Side-chain changes in a nanobody modelled against a Tox-PL-2 domain

The target was a Tox-PL-2 domain-containing protein from Cyanophyceae.

Target sequence: MDQIDQQELRQQITSIASRFGDFECEPCADAIEKFLRQQGISGKRIKLYTGSALGLYGNIFHDGLERNISTNGRHQGVIVELDGQEIVFDNIHHEGVERTKWLLNFHCSALDMGGSFHRTEITF

Starting nanobody, numbered sequentially like the target rather than by an antibody scheme: EVKLVESGGGLVQPGGSLRLSCAASGSISSFIDIGWYRQTPGKQRDLVADIGDGGLTGYGDSVKGRFTISRDNTKNTVYLQMNSLKPEDTAVYYCYGVDEELDDYWGQGTQVTVSS

All structures and effects described here were predicted by computation and judged at the binding interface, not measured.

(1) The first candidate, L56P+Y96K+L102W, was predicted to be strongly deleterious relative to the starting design, its parent. In the parent, L56 of CDR2 lay against target Y57, while in CDR3 Y96 hydrogen-bonded to target R74 and L102 nestled among target K47, L48, Y49, H118 and T120. The candidate could not be placed reliably on the target. Tryptophan may have been too bulky, or lysine repelled by R74, but neither effect was isolated.

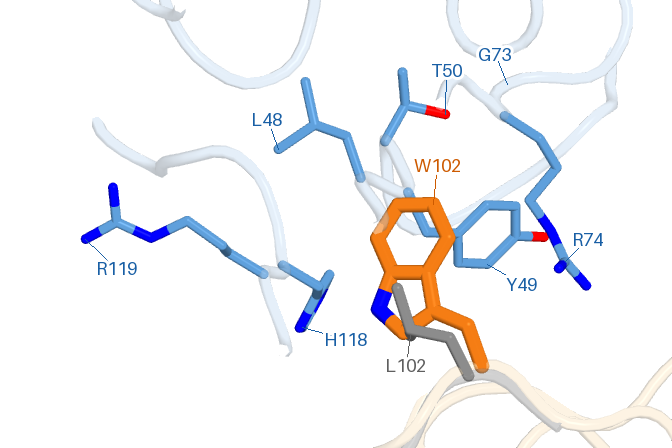
L102W laid onto the parent's pose near target L48, Y49, R74 and H118, with the old side chain gray, the new one orange and target residues blue. Only one of the repeated predictions is pictured each time, with dashes for its possible hydrogen bonds; the text follows the consensus of the predictions, so the two can differ.

(2) V98P underperformed the parent in silico by a wide margin. This CDR3 valine had rested against target Y49 and R74, and with proline no dependable binding pose emerged. Proline restricts the backbone and lacks an amide hydrogen, so it may have distorted the loop as well as removing valine's branched nonpolar surface.

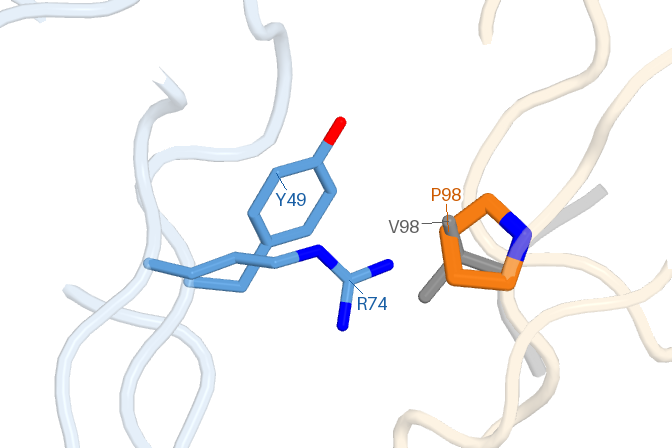
V98P beside target Y49 and R74.

(3) Changing CDR2 by D50G was predicted to be deleterious. The aspartate had hydrogen-bonded to S52 in a target loop, whereas glycine made no lasting contact. Binder D53 gained hydrogen bonds to target H118 and the backbone of target G51, and also rested against G51. These gains apparently did not compensate, suggesting that an acceptor facing target S52 was valuable.

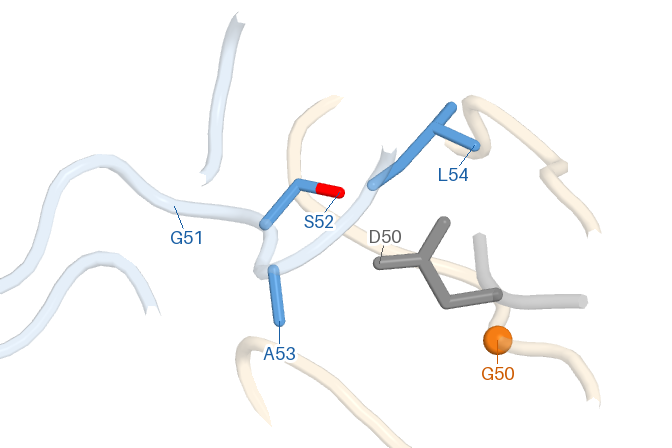
D50G beside the target loop of G51, S52, A53 and L54.

(4) The charge reversal D33R, in CDR1, also underperformed in silico. Aspartate had hydrogen-bonded to target Y49 and lain against both Y49 and G51. Arginine instead bonded to the G51 backbone, and the bond between binder D50 and target S52 disappeared. The long, positive side chain probably fitted poorly where a short acceptor had served, disturbing its neighbour too.

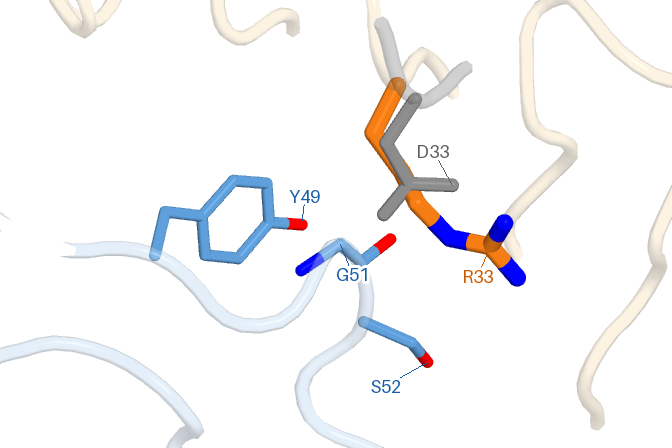
D33R with target Y49, G51 and S52.

(5) L102I was predicted to be beneficial and became the parent. Isoleucine kept leucine's packing against target K47, L48, Y49, H118 and T120. The hydrogen bonds to target R74 from Y96 and from the backbone at 102 were lost, while the backbone of binder E101 gained one to target K47. Branching closer to the backbone may have seated CDR3 better on these target strands without sacrificing nonpolar bulk.

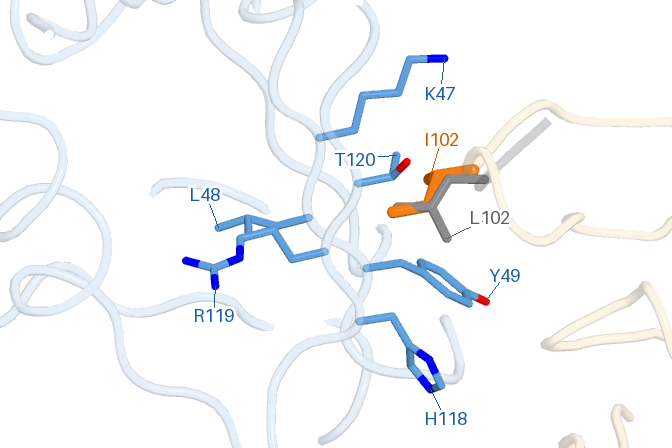
L102I among target K47, L48, Y49, H118, R119 and T120.

(6) With I102V, the prediction was strongly deleterious. Valine still touched target K47, Y49 and T120 but no longer reached L48 or H118. Since it branches like isoleucine and is only one carbon smaller, branching alone was evidently insufficient. The site seemed to need a side chain long enough to fill it.

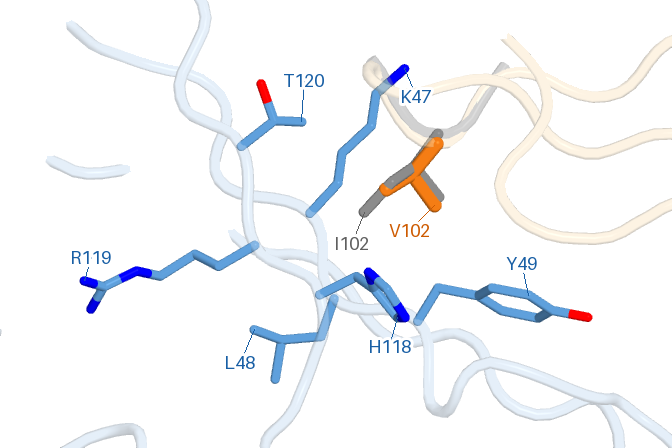
I102V with target K47, L48, Y49, H118, R119 and T120.

(7) D50I+V98F+I102T fell far below the parent in silico. No credible pose remained in which to trace the new contacts. The changes removed the acceptor for target S52, enlarged the residue lying on target Y49, and put a shorter, polar side chain at 102. The first and last echoed earlier setbacks at those positions, although the blame could not be apportioned.

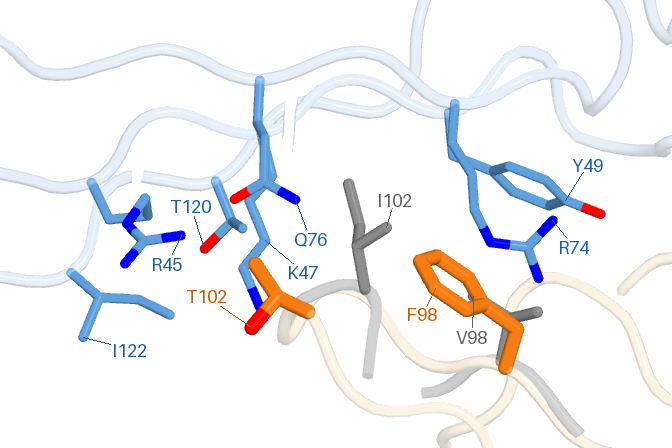
I102T and V98F laid onto the parent's pose near target K47, Y49, R74 and T120.

(8) The CDR2 pair G58P+Y59I outperformed the parent in silico and was carried forward. Glycine had only grazed target L54, whereas proline packed against both L54 and Y57. Position 59 remained marginal to L54 with either side chain. Binder D50 settled against target S52, and D33 lost its packing on target G51. Proline's nonpolar ring plausibly suited the leucine and tyrosine, but it was not tested apart from Y59I.

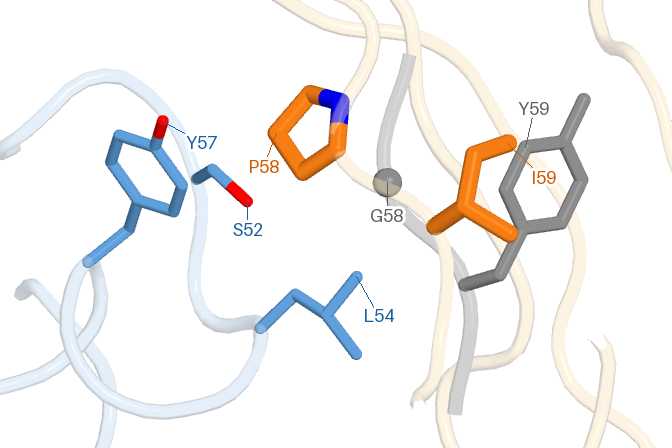
G58P and Y59I near target S52, L54 and Y57.

(9) I32Y+D33L+D103I was predicted to be highly deleterious. In the parent, I32 of CDR1 had contacted target Y49 and H118, D33 had hydrogen-bonded to Y49, and D103 of CDR3 had formed a salt bridge with target K47. The candidate had no trustworthy pose. Neither aliphatic replacement could reproduce those polar interactions, and tyrosine may have crowded its site, but the individual costs were unresolved.

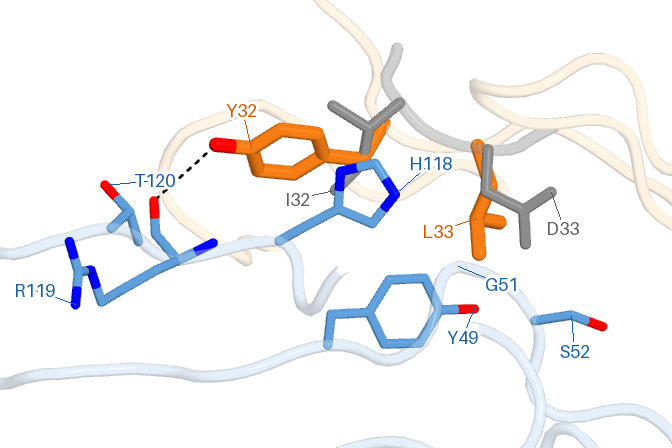
I32Y and D33L near target Y49, G51 and H118.

(10) S29D, in CDR1, was predicted to be neutral and was not retained. Neither serine nor aspartate made a persistent contact with the target, so the added negative charge presumably had no partner to attract or repel.

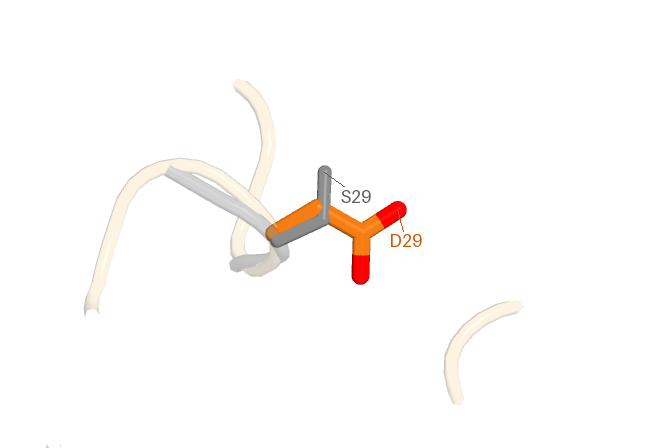
S29D, with no target residue close enough to be drawn.

(11) The candidate I59Y+E101A+I102L, which included two reversions, markedly underperformed in silico. Y59 remained peripheral to target L54. A101 lost the backbone hydrogen bond to target K47 and only brushed K47 and T120. L102 recovered its backbone bond to target R74, and V98 packed against R74 again, but D50 lost its packing on target S52. As in candidate 5, the arrangement bonded to K47 fared better than that bonded to R74, although no single change could be held responsible.

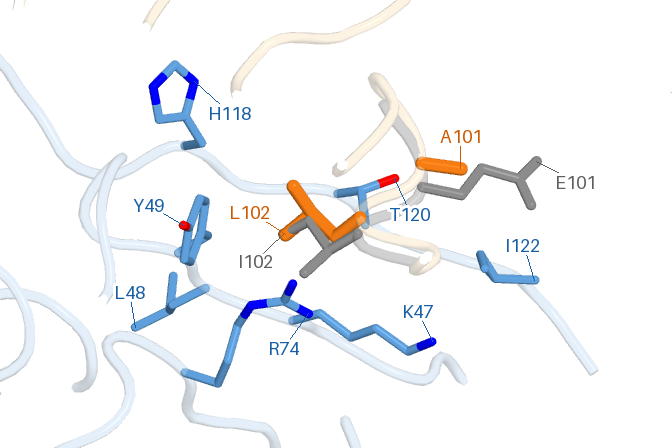
I102L and E101A with target K47, Y49, R74, H118 and T120.

(12) I32V made essentially no difference in silico, and the parent was kept. Valine contacted target Y49 and H118 just as isoleucine had. The same shortening had been costly at 102, but here the extra carbon appeared dispensable.

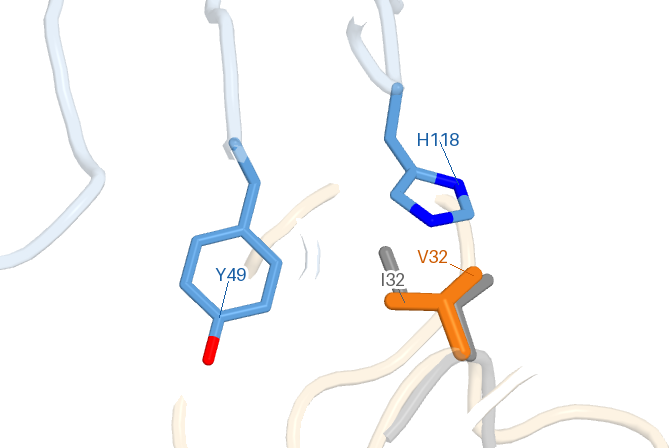
I32V against target Y49 and H118.

(13) For P58D+I102G, the predicted effect was severely deleterious. Proline had covered target L54 and Y57, and isoleucine had lain on the strands bearing target K47, L48, Y49 and T120. With a charge at the first site and no side chain at the second, the binder could not be positioned with confidence. Given the result with valine, emptying position 102 may have been enough by itself.

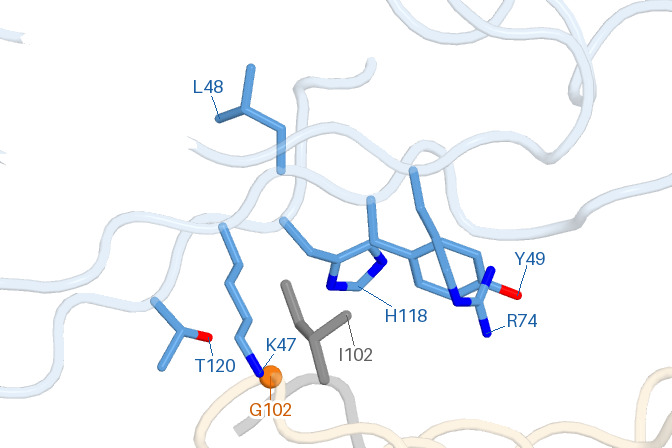
I102G with target K47, L48, Y49, R74, H118 and T120.

(14) D33R+D50N performed much worse than the parent in silico. The aspartates had hydrogen-bonded to target Y49 and S52, respectively, and replacing both left no reliable pose. D33R had already been unfavorable alone in an earlier parent. Asparagine can still accept a hydrogen bond, so whether position 50 needed the charge itself remained open.

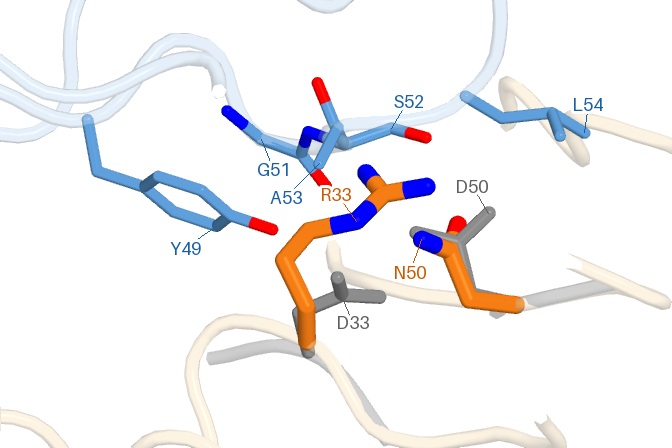
D33R and D50N laid onto the parent's pose near target Y49, G51 and S52.

(15) D50S+V98A+E101P was predicted to be strongly deleterious. The parent residues had bonded to target S52, packed against target Y49 and made a backbone bond to target K47, respectively. The candidate yielded no convincing pose. Serine and alanine may have been too short, and proline may have bent CDR3 unfavorably, but these explanations could not be separated.

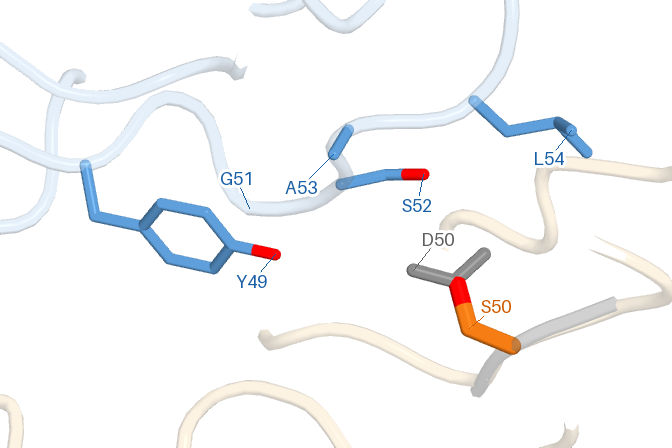
D50S laid onto the parent's pose near target G51, S52, A53 and L54.

(16) I32V+G52N+D99G was predicted to be beneficial and became the parent. V32 retained the contacts with target Y49 and H118. In CDR2, N52 hydrogen-bonded to the backbone of target G51, where glycine had made no steady contact, while position 99 of CDR3 stayed clear of the target. Binder D53 gained packing and a hydrogen bond with target H118, and E101 reached target I122, although the salt bridge from D103 to target K47 was lost. Since I32V alone had been neutral, the asparagine amide was a plausible contributor, but G99 could also have helped by relaxing CDR3.

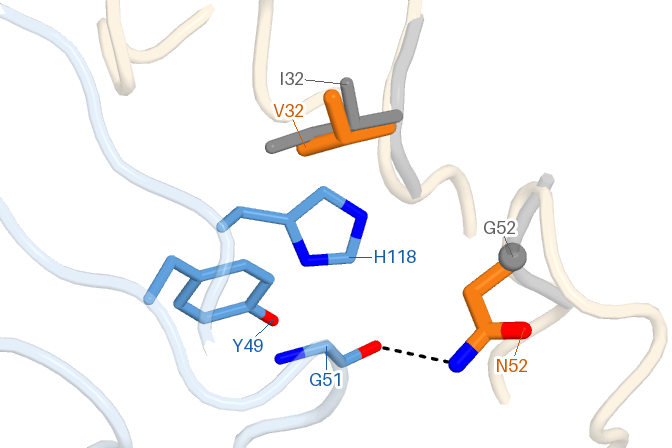
I32V and G52N with target Y49, G51 and H118.

(17) P58E+E101D underperformed substantially in silico. E58 still lay against target L54 and Y57, but brought a charge to that largely nonpolar surface. The shorter D101 lost the backbone bond to target K47 and only skimmed K47, T120 and I122. The contacts of binder N52 with target G51 and of binder D53 with target H118 also disappeared. Either change might have shifted the binder enough to break them.

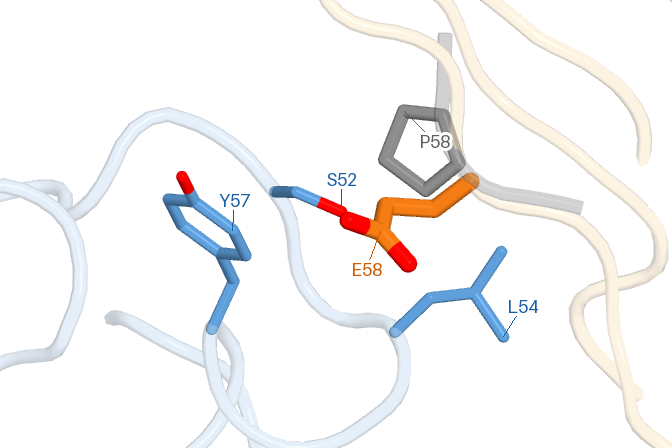
P58E near target S52, L54 and Y57.

The best design overall was candidate 16, which carried I32V+G52N+G58P+Y59I+D99G+L102I. It far outperformed the starting design in silico, and its interface was predicted with confidence.

Final sequence: EVKLVESGGGLVQPGGSLRLSCAASGSISSFVDIGWYRQTPGKQRDLVADINDGGLTPIGDSVKGRFTISRDNTKNTVYLQMNSLKPEDTAVYYCYGVGEEIDDYWGQGTQVTVSS

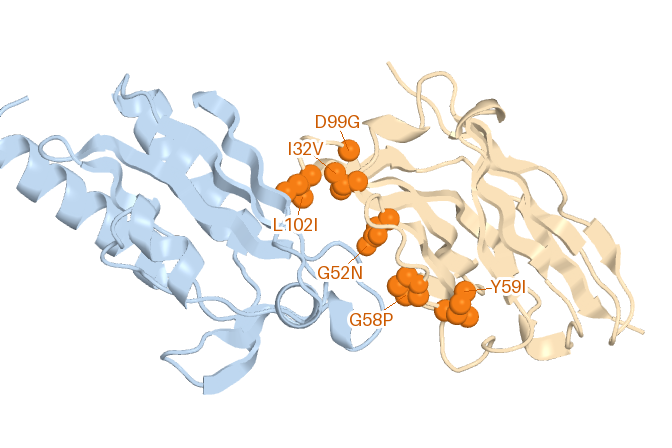
The final complex, with the target pale blue, the binder pale orange and side chains that differ from the start as orange spheres.

The predictions favored a binder that covered target Y49 and the neighbouring strands with closely fitted aliphatic side chains. Isoleucine was preferred at 102, where it contacted target K47, L48, Y49, H118, R119 and T120. Valine suited 98, and either valine or isoleucine served at 32. A second nonpolar patch, at target A53, L54 and Y57, was met by P58, L56 and framework L47 of the binder.

Around these patches, the favored design placed short polar side chains: D33 to target Y49, D50 to target S52, N52 to the target G51 backbone and D53 to target H118. E101 bonded through its backbone to target K47 and lay against target I122, and D104 kept a salt bridge with target R74. The hydrogen bonds to R74 and the salt bridge from D103 to K47 were lost in improved designs and seemed less important.

The clearest changes to avoid were shortening 102, proline at 98, glycine at 50 and arginine at 33. Acidic residues at 58 and replacements of E101 also fared badly, though only in combination with other changes. Overall, the predictions favored preserving the nonpolar fit around target Y49 and the hydrogen bonds along the adjoining target loop.